The target was a bacterial tetratricopeptide repeat protein, possibly a single domain of a longer chain.

Target sequence: MVYDDIGQPQKALDYYNQALPISQEAGDRPQEATTLNNIGKVYNDIEQQQKALDYFNQALPISREVSDRSGEAVTLNNIGLVYDDIGQPQKALDY

The first parent was a 64-residue minibinder: SREELRRELERQERIIRRAERIIAGAPDLPKYVGEEPARQLLSAMAAIYERSLEERARLRRALA

Folding the sequences together gives this model.
Amino acid sequence: MVYDDIGQPQKALDYYNQALPISQEAGDRPQEATTLNNIGKVYNDIEQQQKALDYFNQALPISREVSDRSGEAVTLNNIGLVYDDIGQPQKALDY
Amino acid sequence: SREELRRELERQERIIRRAERIIAGAPDLPKYVGEEPARQLLSAMAAIYERSLEERARLRRALA
């Protein structure tokens, strides 16, 4: 987060949650995956790790569908970081 | 069918309206998501917006 204000993560989520249905309705699968990954990062930053994983796991199959290897790698790395944060590093190594 | 064209037109109008709202918030966006994510999001919304404007024009011609 750029600022230490508790309201900044909620504002970020507000924007991403407005963007997600736009990408979905437009059929823009790469942007849909990017938005889902960004939502997951916000949830991880505010220590809602299960929600973060939920969004990363939604982004991952979309990145594979569109053959976005860079996006896939970023999402897998983020999943691993969540597992490290919650003390399950063996699961992090699986990603 | 004409009904399908009207449904597609309504979908494009929703996309346009929602994308415009995000783009209108552009000055504040970097402070909430960071400079690079803000540029990426606005670029994506602008591209979707432009494609939807073109599609809206096509659908309006087909329904005229």

The site was mostly helical. Target Ala12, Tyr15, Tyr16, Ala19, Ile22 and Ala26 offered a largely nonpolar surface, accompanied by polar groups such as target Gln18 and Gln31 and by two acids, target Glu25 and Asp28, the latter in a loop. The binder met this site with two helices.

Each design made one or more swaps in the parent, meaning the best binder so far. All structures and binding outcomes were computer predictions, and none was measured.

## Design 1

Lys31→Trp, Tyr32→Lys, Val33→Tyr and Leu41→Ala together were predicted to destabilize the complex severely. In the parent's first helix, Tyr32 lay against target Gln8, Lys11 and Tyr15, and Val33 against target Ala12 and Tyr16. Binder Leu41 reached that same Tyr16 from the second helix. The variant could not be placed reliably. Disrupted nonpolar packing was a plausible cause, but no single swap could be blamed.

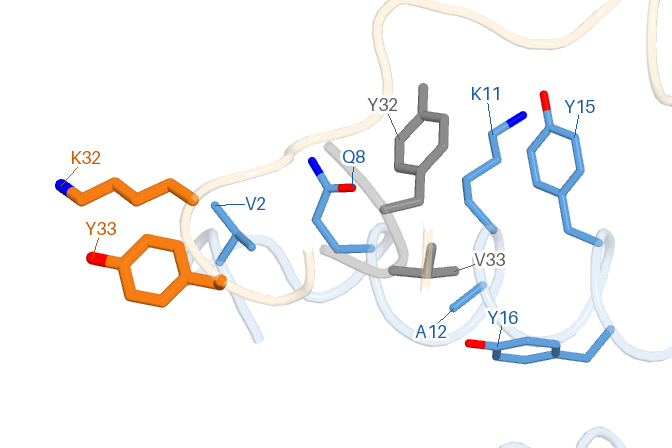
Val33→Tyr and Tyr32→Lys overlaid on the parent's pose, with old side chains gray, new ones orange and target residues, including Lys11, Ala12, Tyr15 and Tyr16, blue. Throughout, dashed lines are the polar contacts of just the one model drawn; a bond that most other predictions lack is treated as absent in the text.

## Design 2

Leu41→Val alone was predicted to weaken binding greatly. Like leucine, valine at this second-helix position rested on target Tyr16, so no lost contact explained the drop. Valine is shorter, branches next to the backbone and is less suited to helices, any of which may have impaired the fit.

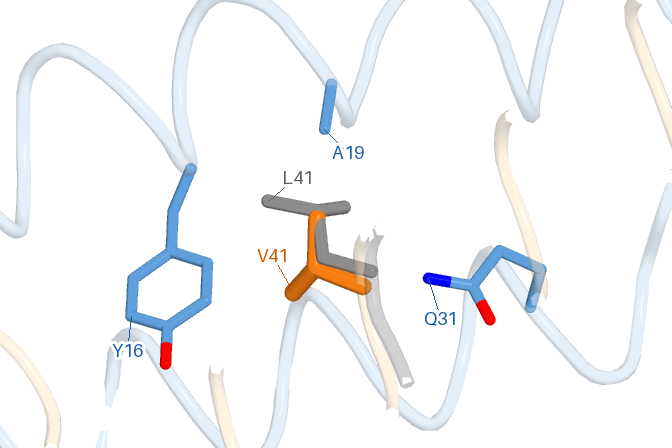
Leu41→Val beside target Tyr16, Ala19 and Gln31.

## Design 3

The combination of Ile15→Phe, Arg21→Leu, Ile22→Phe and Arg51→Tyr was predicted to weaken binding. Both phenylalanines found partners: binder Phe15 met target Ile22 and Glu25, while binder Phe22 added target Tyr15 to that position's contacts. However, binder Tyr51 could not replace arginine's salt bridge to target Asp28, and binder Arg11 and Arg14 lost their polar links to target Glu25. Those losses may have outweighed the new aromatic packing.

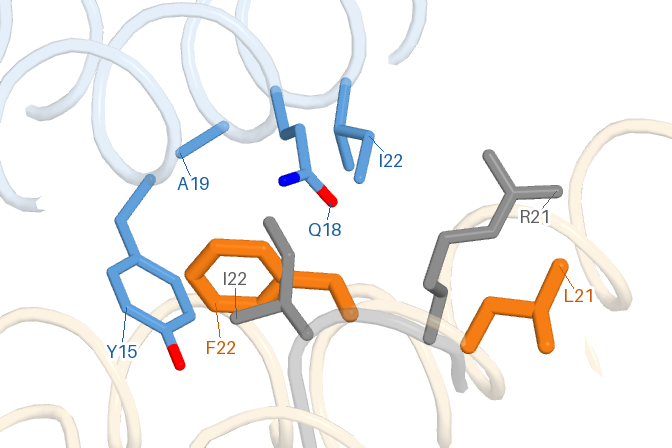
Ile22→Phe and Arg21→Leu with target Tyr15, Gln18, Ala19 and Ile22.

## Design 4

Arg14→Phe, in the first helix, left predicted binding about the same. The salt bridge to target Glu25 gave way to a ring lying against the same residue. Either the packing compensated or the charge pair contributed little, as is common when water competes for both charges. The parent kept its arginine.

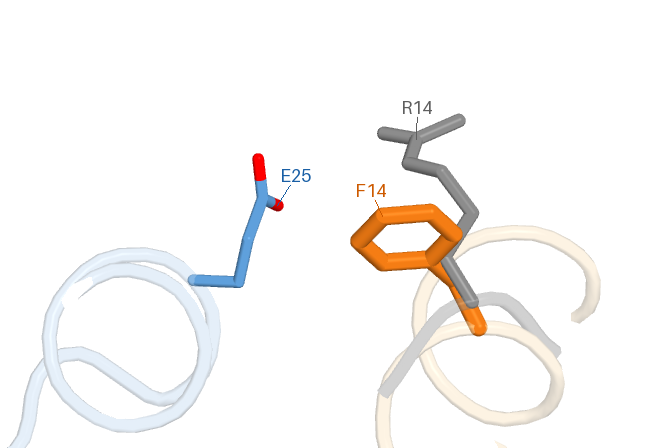
Arg14→Phe next to target Glu25.

## Design 5

Ala19→Val, Leu29→Ile, Lys31→Pro and Leu41→Ile were predicted to destabilize the complex sharply. The parent's Leu29 and Leu41 had covered target Tyr15 and Tyr16, respectively, but the variant had no dependable binding arrangement to compare. Three new beta-branched side chains, which fork beside the backbone, and a proline may have strained the helices that presented this surface.

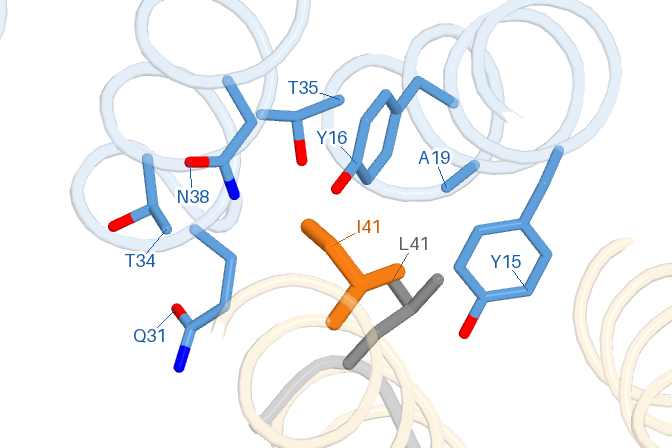
Leu41→Ile among target Tyr15, Tyr16, Ala19, Gln31 and Thr34.

## Design 6

Weaker binding was predicted for Arg11→Lys, Ala26→Pro, Asp28→Glu and Leu29→Ile, all in the first helix. Binder Lys11 still touched target Glu25 but lacked arginine's hydrogen bond to its backbone. Binder Ile29 stayed on target Tyr15, while Pro26 and Glu28 of the binder made no lasting contact. The missing bond or proline's backbone constraint could have contributed, though their effects were not separated.

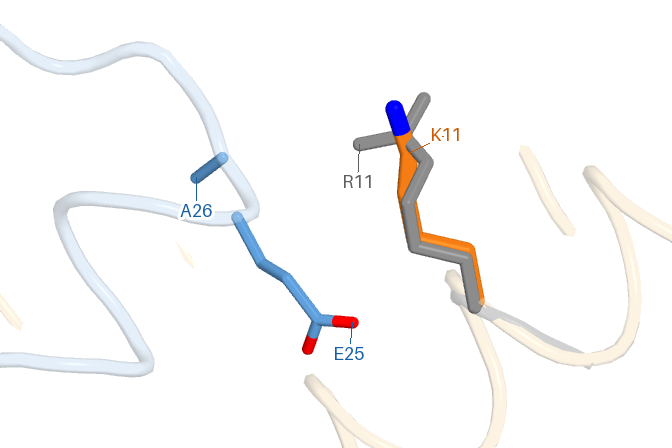
Arg11→Lys near target Glu25 and Ala26.

## Design 7

Gly25→Met, Pro30→Lys, Tyr32→His and Gln40→Asn were predicted to weaken binding substantially. The smaller ring of binder His32 retained target Lys11 and Tyr15 but lost target Gln8. Binder Asn40, one carbon shorter than glutamine, no longer hydrogen-bonded to target Gln31. Target Tyr15 gained packing from binder Met25 and a hydrogen bond from binder Asp28, apparently too little to offset the other changes.

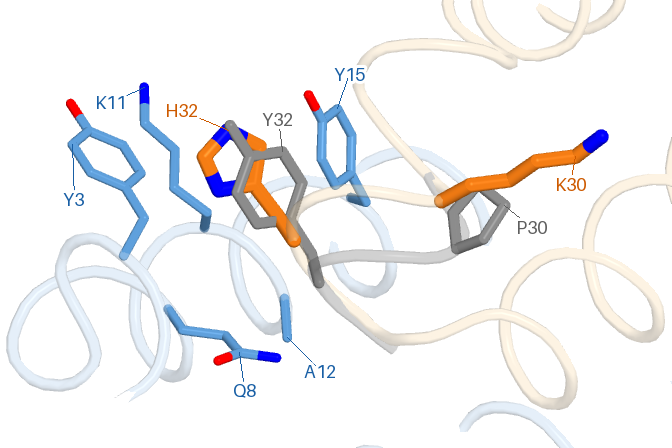
Tyr32→His and Pro30→Lys with target Gln8, Lys11, Ala12 and Tyr15.

## Design 8

With Arg11→Gln, Ile22→Lys, Asp28→Trp and Ala44→Ser, the complex was predicted to be strongly destabilized. Binder Ile22 had nestled among target Gln18, Ala19 and Ile22, and binder Ala44 had sat against target Gln31. No trustworthy pose emerged for the variant. Placing lysine's charge on a mostly nonpolar patch was one likely cost, although the other swaps could also have mattered.

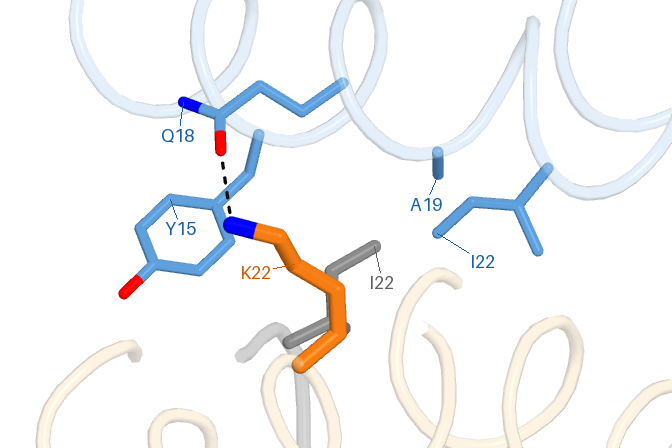
Ile22→Lys with target Tyr15, Gln18, Ala19 and Ile22.

## Design 9

Arg21→Phe, Leu29→Ser, Pro30→Leu and Leu41→Phe made little difference to predicted stability. Binder Phe41 reached beyond target Tyr16 to target Tyr15, Ala19, Thr34 and Thr35. Binder Leu30 joined the interface, and binder Ser29 formed a backbone-to-backbone hydrogen bond with target Ala12. Meanwhile, binder Tyr32 left target Lys11 and Tyr15, and binder Val33 left target Ala12. Gains and losses seemed to cancel, and the parent was retained.

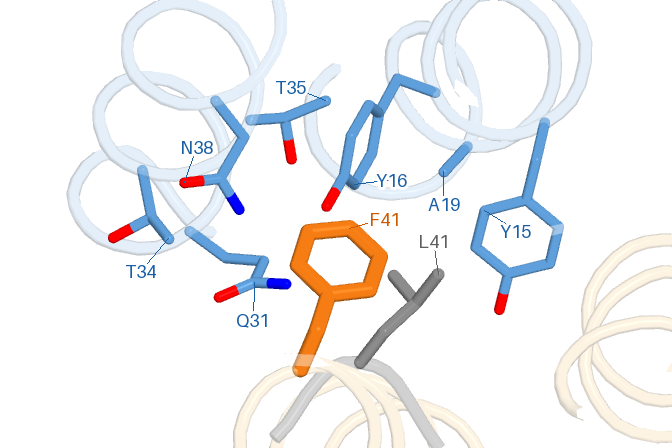
Leu41→Phe among target Tyr15, Tyr16, Ala19, Thr34 and Thr35.

## Design 10

Val33→Leu was predicted to strengthen binding. Leucine, late in the first helix, touched the same target Ala12 and Tyr16 as valine had, while binder Leu41 ceased to lean on that tyrosine. With no new partners, the gain may have come from leucine's longer reach filling the space more closely, or from its greater preference for helices. This design became the parent.

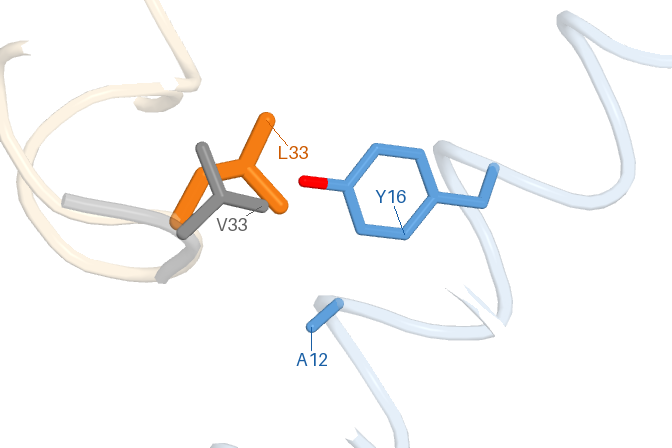
Val33→Leu against target Ala12 and Tyr16.

## Design 11

Predicted binding was essentially unchanged by Arg11→Lys. Lysine preserved the positive charge and the packing against target Glu25, but gave up the hydrogen bond to its backbone. That bond therefore looked dispensable, which suggested that the other swaps had mattered more in design 6, although the parent differed. Arginine stayed.

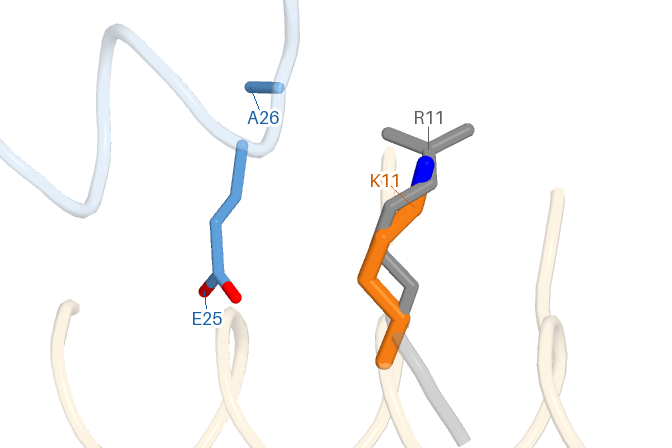
Arg11→Lys alongside target Glu25 and Ala26.

## Design 12

Arg11→Val, Ile15→Ala, Ile22→Met and Leu33→Met were predicted to destabilize the complex markedly. All four replaced contacting residues along the first helix, and the variant's position on the target was uncertain. Alanine removed much of the side chain that had covered target Glu25 and Ala26, while flexible methionines may have fitted the nonpolar patches less snugly than the branched residues they replaced.

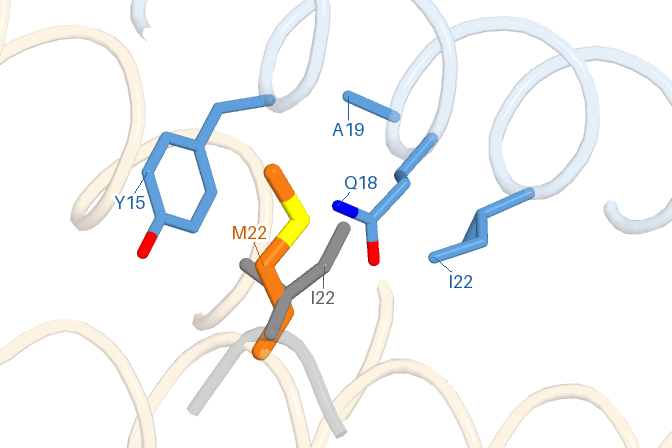
Ile22→Met with target Tyr15, Gln18, Ala19 and Ile22.

## Design 13

Ala19→Tyr, in the first helix, was predicted to weaken binding. Both side chains only grazed target Ile22. Contacts appeared elsewhere, including binder Arg18 with target Pro21 and binder Leu41 with target Tyr16, so the contacts did not explain the decline. The large ring may have been awkward to accommodate while adding little interface of its own.

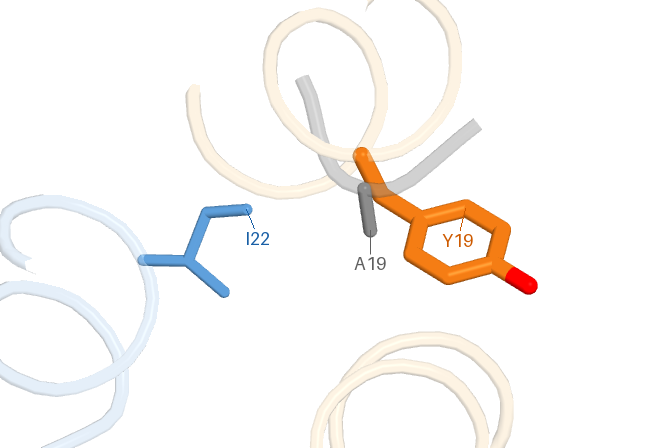
Ala19→Tyr near target Ile22.

## Design 14

Ile22→Leu was predicted to leave stability much as it was. Leucine held on to target Gln18 and Ala19, though it no longer packed against target Ile22. The position seemed to tolerate a different shape when size and nonpolar character were conserved. The swap was not carried forward.

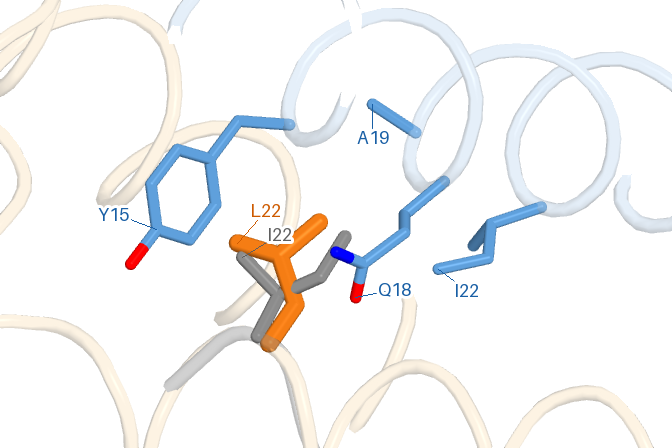
Ile22→Leu facing target Tyr15, Gln18, Ala19 and Ile22.

## Design 15

Much weaker binding was predicted for Arg14→Lys, Arg18→Phe, Ile22→Gln and Asp28→Met. Binder Gln22 merely brushed the patch that isoleucine had occupied, although binder Phe18 maintained contact with target Ile22. Binder Lys14 made no salt bridge to target Glu25, and binder Gln40 lost its hydrogen bond to target Gln31. As in design 8, a polar residue at binder position 22 was a reasonable suspect, but was not tested alone.

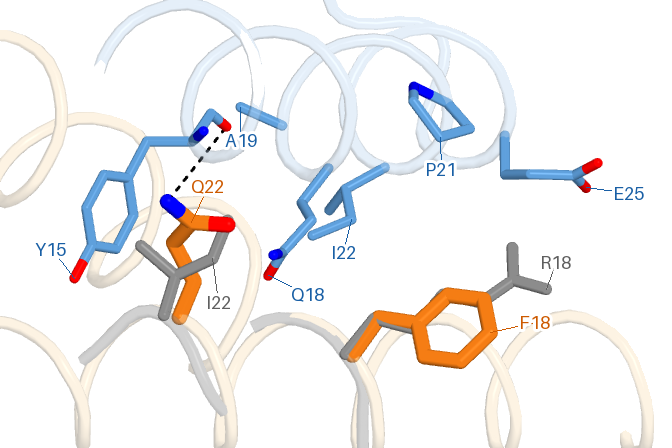
Ile22→Gln and Arg18→Phe with target Gln18, Ala19, Pro21, Ile22 and Glu25.

## Design 16

The single swap Ala44→Val was predicted to destabilize the complex greatly. Valine still met target Gln31 from the second helix, but binder Gln40 lost its hydrogen bond to that residue, and binder Ile22 lost contact with target Ile22. Two extra methyl groups may have wedged apart surfaces that alanine allowed to sit close together.

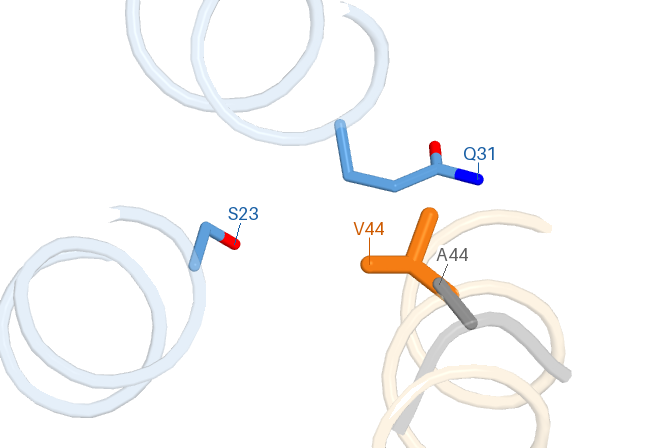
Ala44→Val beside target Ser23 and Gln31.

## Design 17

Arg18→Asn, Pro27→Asp, Asp28→Glu and Ala64→Asn were predicted to stabilize the complex. The contacts offered no clear reason. Binder Asn18 lay on target Ile22 as arginine had, binder Glu28 only skimmed target Tyr15, and binder positions 27 and 64 remained without steady partners. Replacing a helical proline or shifting the charge balance may have helped the binder hold its shape. All four swaps passed into the new parent, with no individual credit assignable.

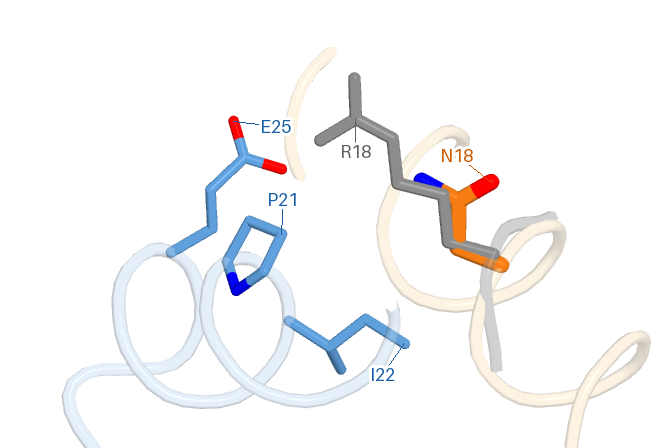
Arg18→Asn near target Pro21, Ile22 and Glu25.

## Design 18

Leu29→Ile had no appreciable effect on predicted binding. Isoleucine kept the first helix's packing against target Tyr15, and binder Leu33 now reached that ring too. Either nonpolar isomer seemed adequate on this aromatic surface, and the parent stood.

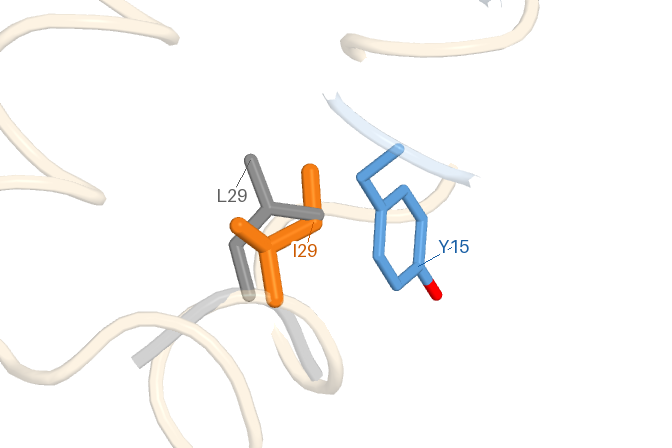
Leu29→Ile against target Tyr15.

## The best design and what the target favored

Design 17 was the best overall and was predicted to bind more strongly than the start. It carried Val33→Leu from design 10, plus Arg18→Asn, Pro27→Asp, Asp28→Glu and Ala64→Asn.

Final sequence: SREELRRELERQERIIRNAERIIAGADELPKYLGEEPARQLLSAMAAIYERSLEERARLRRALN

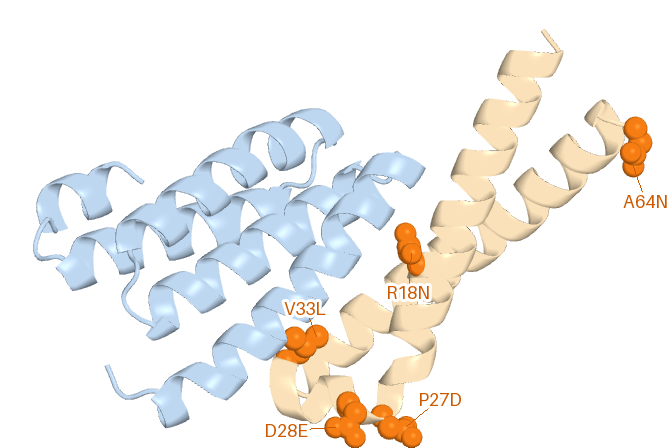
The whole final complex, with the target pale blue, the binder pale orange and side chains that differ from the start as orange spheres.

The predictions favored a nonpolar face along the binder's first helix. Leucine was preferred to valine at position 33, over target Ala12 and Tyr16. Either leucine or isoleucine served at binder position 22, against target Gln18 and Ala19, and at position 29, against target Tyr15. Binder Ile15 and Tyr32 extended this face, with Met45 and Ile48 contributing from the second helix, though none of these was tested alone. That helix also favored a small alanine at 44, facing target Gln31, and leucine over valine at 41.

Polar links completed the modelled interface: binder Gln40 to target Gln31, binder Arg51 to target Asp28, and binder Arg11 and Arg14 to target Glu25. The first two were lost only in designs with weaker predicted binding, always alongside other changes. Binder positions 11 and 14 were more forgiving, accepting lysine and phenylalanine, respectively.

The predictions argued most directly against valine at binder positions 41 and 44 and tyrosine at 19. Less certainly, because the evidence came from combined swaps, they disfavored polar or charged side chains at binder position 22 and new prolines in the first helix.